# A nanobody on the strands and loops of a minor capsid protein

The surface our nanobody covers is a patch of strands and adjoining loops on the minor capsid protein from Heyndrickxia. It offers small nonpolar side chains, exposed backbone and acidic groups, interspersed with threonine and glutamine.

Here is the target: MMPHTVQLQSYSGSSRYGESYADPVTITHVRVVPKSQLKTQLTFGFNAETIDFASMLFIDVSTSKQITDGAEQDLKIVPKEKDKVIFKGKEYVIQSADELLAGDKVHHYECGLNGV

And here is the starting nanobody: EVQLVESGGGVVQPGGSLRLSCVASRITSPLKLMAWYRQTPGNQRDWLATITSKNFKEYADSVKGRFTVSRDNAKNTVYLQMNSLRPEDTALYYCRDFGNGYWGQGTLVTVSS

This is the structural model for those sequences.
Amino acid sequence: MMPHTVQLQSYSGSSRYGESYADPVTITHVRVVPKSQLKTQLTFGFNAETIDFASMLFIDVSTSKQITDGAEQDLKIVPKEKDKVIFKGKEYVIQSADELLAGDKVHHYECGLNGV
Amino acid sequence: EVQLVESGGGVVQPGGSLRLSCVASRITSPLKLMAWYRQTPGNQRDWLATITSKNFKEYADSVKGRFTVSRDNAKNTVYLQMNSLRPEDTALYYCRDFGNGYWGQGTLVTVSS
Repeated sequence: MMPHTVQLQSYSGSSRYGESYADPVTITHVRVVPKSQLKTQLTFGFNAETIDFASMLFIDVSTSKQITDGAEQDLKIVPKEKDKVIFKGKEYVIQSADELLAGDKVHHYECGLNGV
Repeated sequence: EVQLVESGGGVVQPGGSLRLSCVASRITSPLKLMAWYRQTPGNQRDWLATITSKNFKEYADSVKGRFTVSRDNAKNTVYLQMNSLRPEDTALYYCRDFGNGYWGQGTLVTVSS
């Protein structure tokens, strides 16, 4: 089930003004899994703690669409580390963007999100 | 630095309507992504609606069908049309500009019999 919509701003690099981002692209039919569903944390040593993502973003190449000129179009954008994601009024940065393949083509993306 | 000013709040009876405005000034780049929130005492701000520079709109379930967000790019203004107001809509309403990270000062809406 892919019921969610996000705004994705591709990272375009550091500039004299700090971090730079492209205009937001609306991506529909994605899934965001919130922090409340993340696993128990552990730290190295006696009580090690692992840094978990605040949320996971799933984008399916065939199901997810991007909005162009007010209409859904086939997904062309590729989520990458450092991209900004806005979901339900909250800002996140993509900390990891894993491509999962079906054959030699990307089937979907799994993106770890941390809050800004 | 960007300045956001909300206006249009007031006192209305249940079932009434209000239109809120959020005017941006001192902008150095076009407003890309704007959102509306509300807050009651003792609670965190609740997200209500988002509007992109391309007029894509998204709403929280609690207001979908009753609230409409819109924008006038020539005036650097975003609006929130609130219809079928309920007592639970009583709150301080804020706008936010994600491009610059700023909040407005808020405008109070009171829905009471």

In the binder's CDR1, K32 forms a salt bridge with target D23, while L33 rests on target Q7 and I86. In CDR2, F56 covers target T5 and T26. In CDR3, R96 pairs with target E91, and F98 lies across target I86, G89 and E91. Framework residues Y37 and W47 meet the target loop around G89.

Every structure and outcome here is computed, with predicted complexes compared and nothing measured. Each mutant changes the binder and is judged against the working design, our best so far.

## 1. L33→I/F98→Y

This mutant is expected to be a much weaker binder. Both original side chains touch target I86, so moving a branch point and adding a hydroxyl may spoil a shared fit. No reliable pose emerges to tell us which mutation matters.

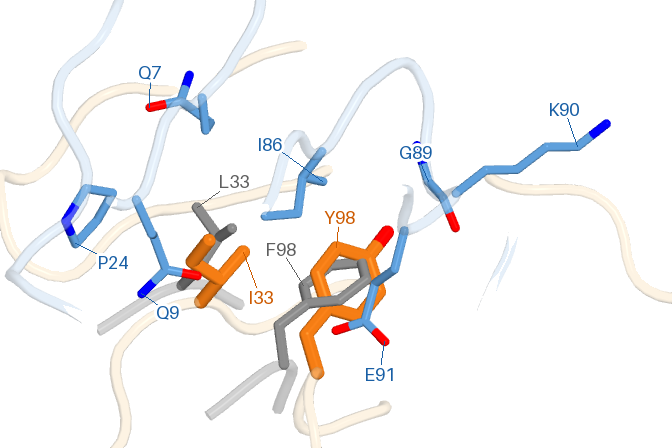
L33→I/F98→Y, with old side chains in gray, new ones in orange and target residues, including Q7, I86 and E91, in blue. Dashes in these pictures mark polar contacts in a single prediction; the text follows the consensus of the predictions, so the two can differ.

## 2. P30→R

P30→R is predicted to be neutral, and we keep proline. Neither residue makes a lasting target contact from this CDR1 position, so the added charge apparently finds no partner.

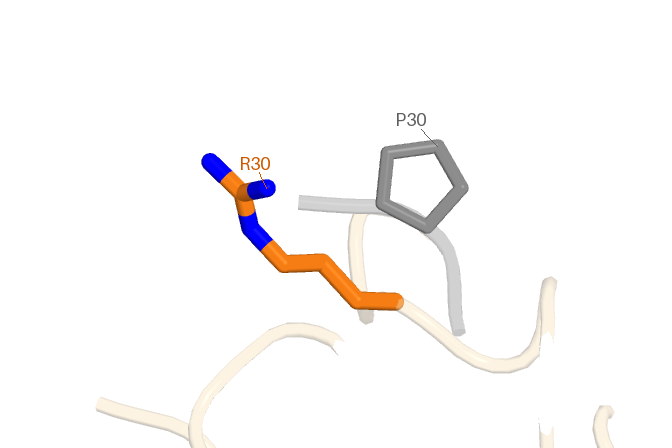
P30→R, with no target residue close enough to draw.

## 3. S53→I

S53→I is predicted to boost binding and enters the working design. Serine has no stable contact here in CDR2, whereas isoleucine reaches target P24. Covering that nonpolar ring plausibly supplies the gain.

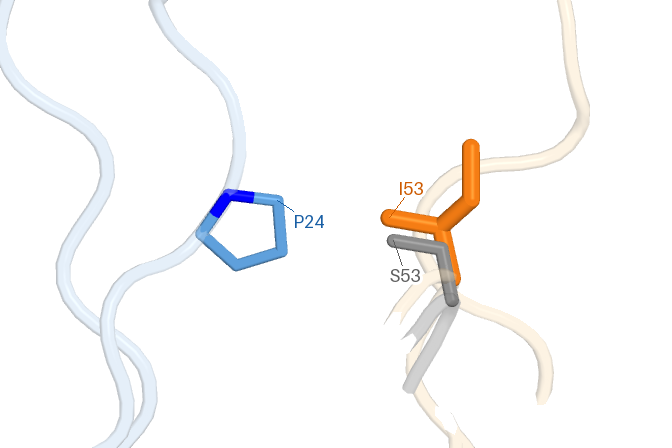
S53→I beside target P24.

## 4. F56→H/F98→L

With these mutations the modelled interaction gets weaker. Binder H56 keeps target T26 but loses T5 and I67, and binder L98 keeps target E91 but loses I86 and G89. Binder E58 now touches target T5, apparently too little compensation for the broad coverage of the phenylalanines, which we retain.

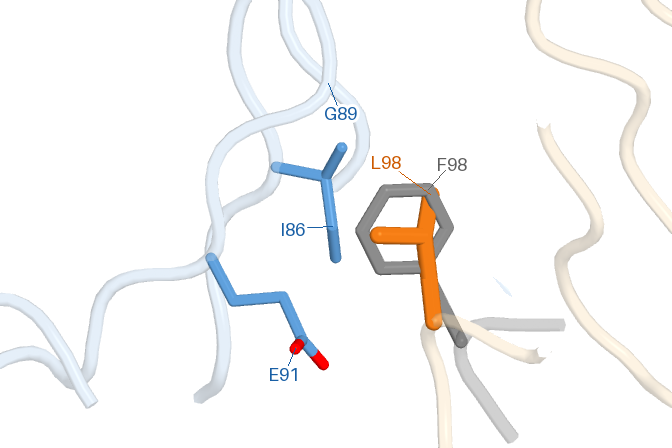
F98→L with target I86, G89 and E91.

## 5. I53→T

Predicted binding is weaker with I53→T, so isoleucine stays. The smaller, more polar threonine lets go of target P24. Binder K32 also loses that proline, and binder T52 loses target Q7, suggesting that the cost extends to the surrounding packing.

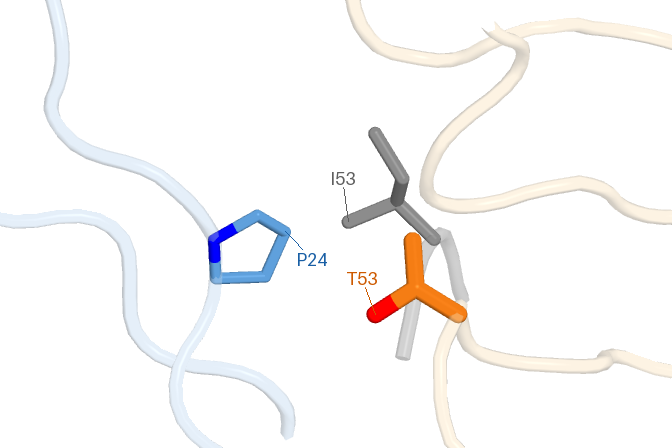
I53→T beside target P24.

## 6. L33→W

L33→W is predicted to be strongly deleterious. Leucine in the working design nestles among target Q7, P24 and I86, and the tryptophan mutant cannot be placed with confidence. Its large ring system probably does not fit that space.

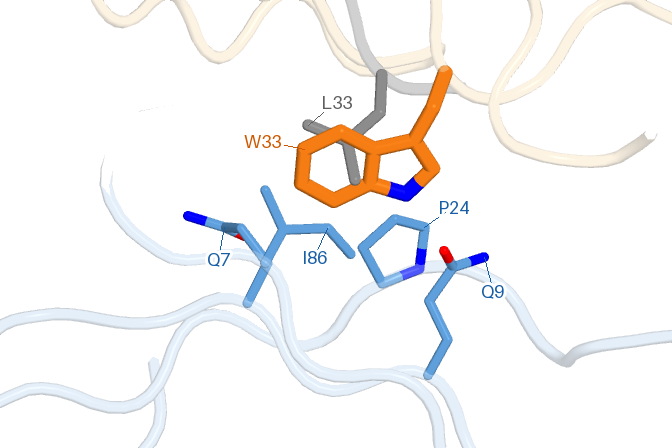
L33→W among target Q7, Q9, P24 and I86.

## 7. K32→R/G99→D

This mutant is expected to be a stronger binder, and both mutations carry forward. Like lysine, R32 pairs with target D23 and leans on P24, but its branched guanidinium group also allows hydrogen bonds to the backbone of target Y21 and A22. In CDR3, D99 just grazes target Q9, while elsewhere binder L33 leaves target P24. The new hydrogen bonds are an attractive explanation, though we cannot divide the credit between the mutations.

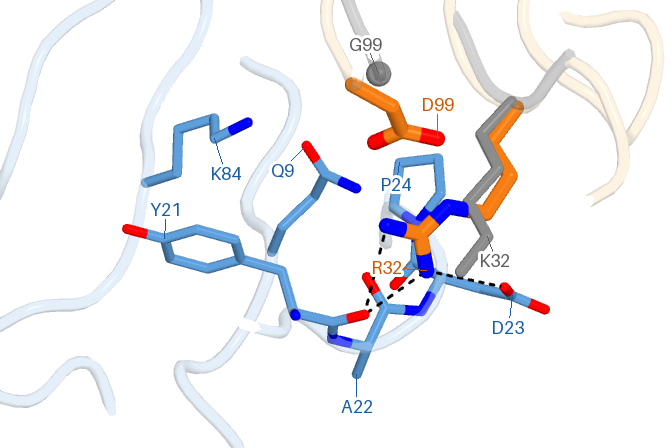
K32→R/G99→D with target Q9, Y21, A22, D23, P24 and K84.

## 8. K54→R/N100→R

Predicted binding is essentially unchanged by this pair, so we leave it behind. Neither position, in CDR2 and CDR3 respectively, engages the target steadily before or after. Binder I53 settles more closely against target P24, without evident benefit.

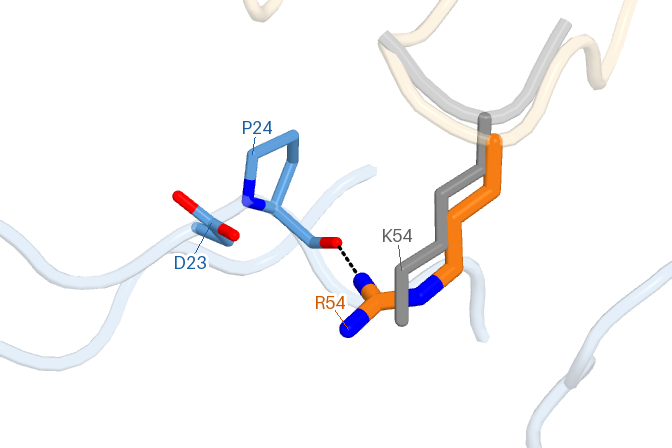
K54→R with target D23 and P24.

## 9. F98→Y

On its own, F98→Y is predicted to diminish binding. Tyrosine still covers target I86, G89 and E91 and adds a hydrogen bond to the G89 backbone, but its own backbone no longer bonds to target K84. Packing is also lost between binder R32 and target P24, and between binder Y37 and target G89. Accommodating the hydroxyl seems to cost more than it returns.

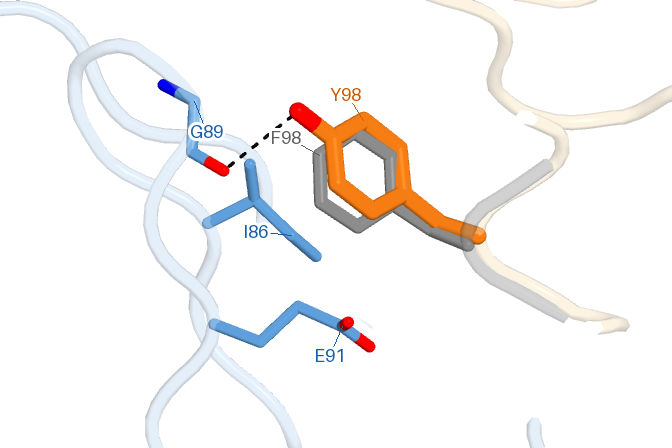
F98→Y against target I86, G89 and E91.

## 10. L33→N

The modelled interaction gets far weaker with L33→N, and no dependable pose remains. Asparagine is close to leucine in size, but its amide is presumably a poor partner for the hydrocarbon of target I86.

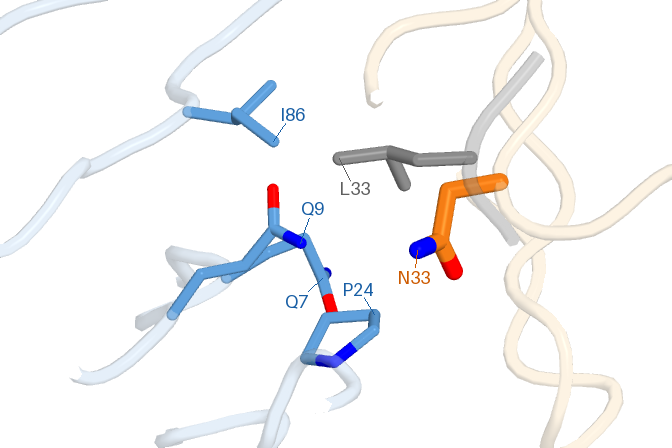
L33→N among target Q7, Q9, P24 and I86.

## 11. D99→S

D99→S is predicted to be deleterious, so we keep aspartate. Locally, only a glancing contact with target Q9 disappears. But look across to CDR1, where binder R32 loses its hydrogen bonds to target Y21 and A22. Aspartate may act indirectly, favoring an arrangement in which arginine reaches that backbone.

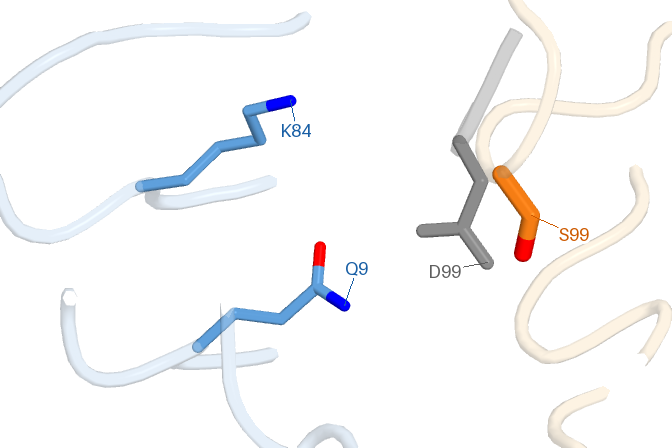
D99→S near target Q9 and K84.

## 12. T50→W/F98→G

Predicted binding is much weaker for this mutant, whose placement is uncertain. Glycine removes the ring covering target I86, G89 and E91, while tryptophan adds bulk in CDR2 where threonine only brushes target G89. A cavity, crowding or both could be responsible.

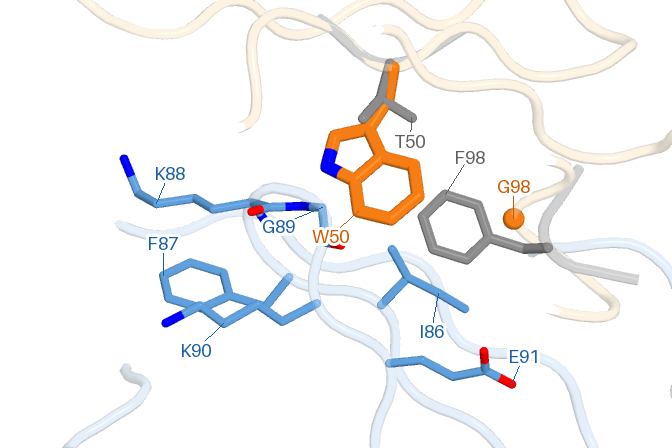
T50→W/F98→G laid onto the working design's pose, with target I86 through E91.

## 13. F56→W/E58→R

These CDR2 mutations are predicted to diminish binding sharply. Binder F56 lies on target T5 and T26, with binder E58 skimming that same T5. A larger ring and a reversed charge may disturb this edge, but without a trustworthy pose we cannot say how.

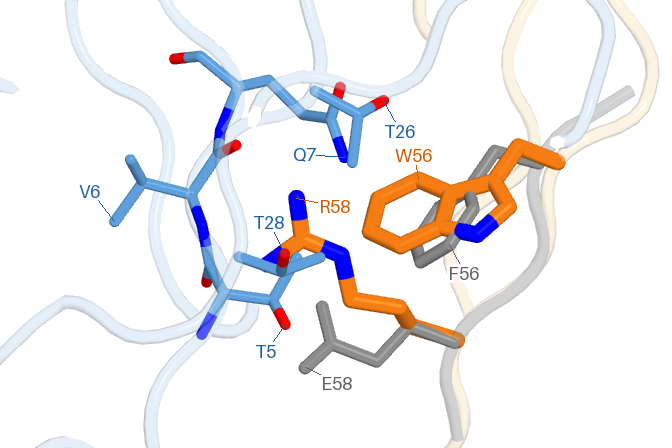
F56→W/E58→R laid onto the working design's pose, near target T5, Q7 and T26.

## 14. L33→V/D99→N

Here we expect a weaker binder, and we adopt neither mutation. The shorter V33 keeps target I86 but trades Q7 for P24, which binder I53 also presses against. N99 still grazes target Q9, yet binder R32 again loses its bonds to target Y21 and A22. That echoes the serine mutant and hints that the negative charge at binder position 99 matters, although valine may contribute.

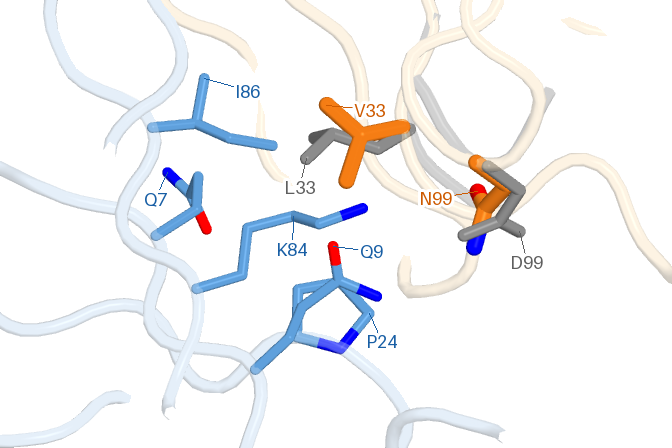
L33→V/D99→N with target Q7, Q9, P24, K84 and I86.

## 15. R96→N

R96→N makes the modelled interaction far weaker, leaving no convincing pose. Asparagine is short and neutral and cannot replace the salt bridge to target E91. Because this mutation comes alone, it points to that CDR3 charge pair as an anchor.

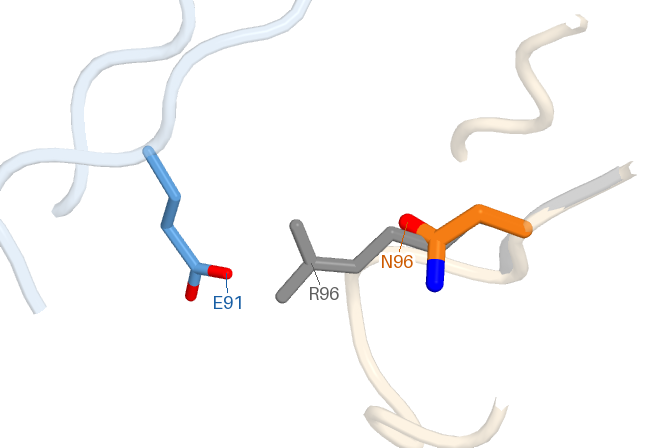
R96→N laid onto the working design's pose, beside target E91.

## 16. R32→I/D99→S

This combination is predicted to be severely deleterious, and the complex is poorly defined. D99→S alone costs less, which implicates the loss of arginine. An isoleucine side chain can neither pair with target D23 nor donate hydrogen bonds to target Y21 and A22.

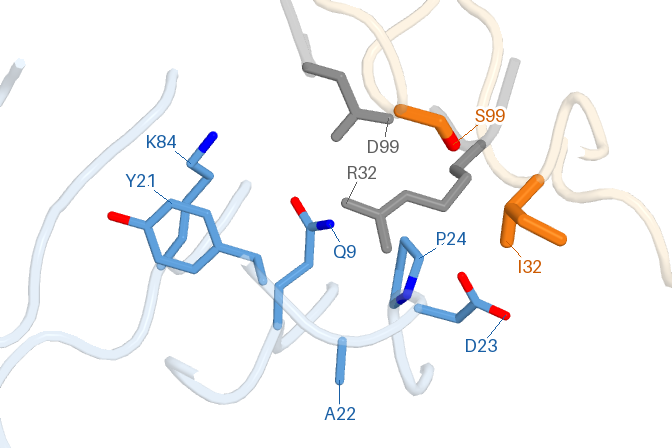
R32→I/D99→S laid onto the working design's pose, with target Q9, Y21 through P24 and K84.

## 17. R32→F/F56→Q

A much weaker binder is expected from this pair, again with no reliable placement. Phenylalanine lacks the charge and donors that suit the target's D23 loop, and glutamine removes the flat face over target T5 and T26. Either loss could explain the result.

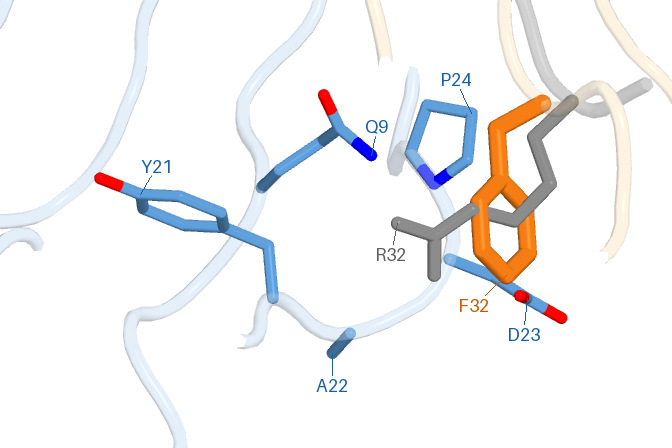
R32→F laid onto the working design's pose, with target Q9 and Y21 through P24.

## 18. S29→P/I53→G

Predicted binding is stronger with these mutations, and we keep both. Binder position 29 in CDR1 has no persistent contact either way, and glycine gives up what is by now only a faint touch on target P24. The contacts do not explain the gain. Proline restricts a backbone and glycine frees it, so loop shape may be involved.

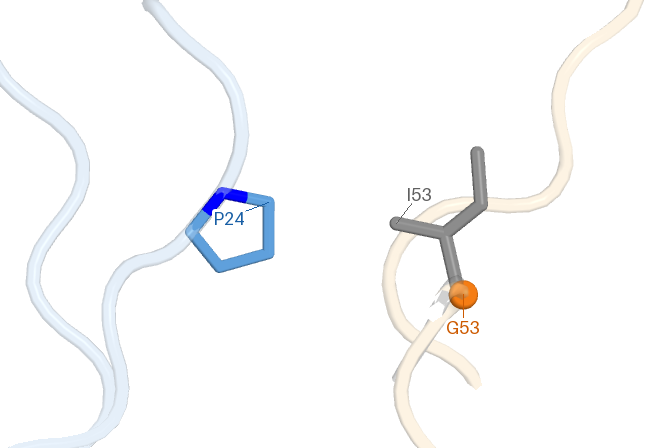
I53→G beside target P24.

## What this target wants from a binder

Our best design overall is this one: EVQLVESGGGVVQPGGSLRLSCVASRITPPLRLMAWYRQTPGNQRDWLATITGKNFKEYADSVKGRFTVSRDNAKNTVYLQMNSLRPEDTALYYCRDFDNGYWGQGTLVTVSS

It carries S29→P/K32→R/S53→G/G99→D and is expected to be a much stronger binder than the starting nanobody, with moderate confidence in its predicted interface.

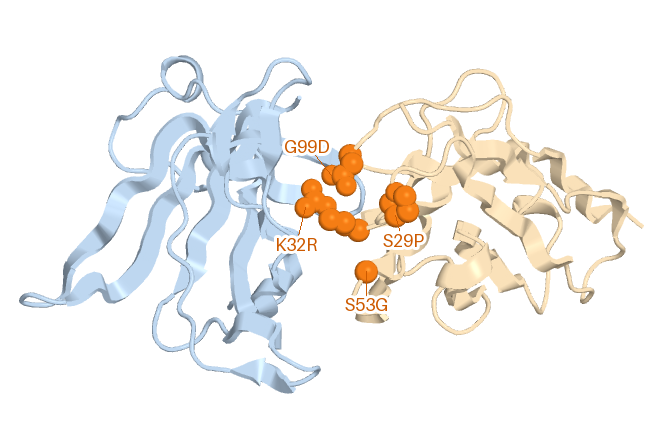
The final complex, with the target pale blue, the binder pale orange and side chains that differ from the start as orange spheres.

The predictions favor arginines facing the target's acids: binder R96 for target E91, and binder R32 for target D23 and the backbone of Y21 and A22. Aspartate at binder position 99 appears to support those backbone bonds.

They also favor closely fitted nonpolar side chains, with binder L33 on target Q7 and I86, and binder F98 across target I86, G89 and E91. Binder F56 seems to suit target T5 and T26, though it is only ever changed alongside another residue. Binder Y37, W47 and T52 complete the interface, but their preferences are untested.

What should we avoid? The predictions disfavor a bulky or polar replacement for binder L33, a hydroxyl on binder F98, and removing either anchoring arginine or D99. Adding arginine where the binder makes no contact brings no predicted gain.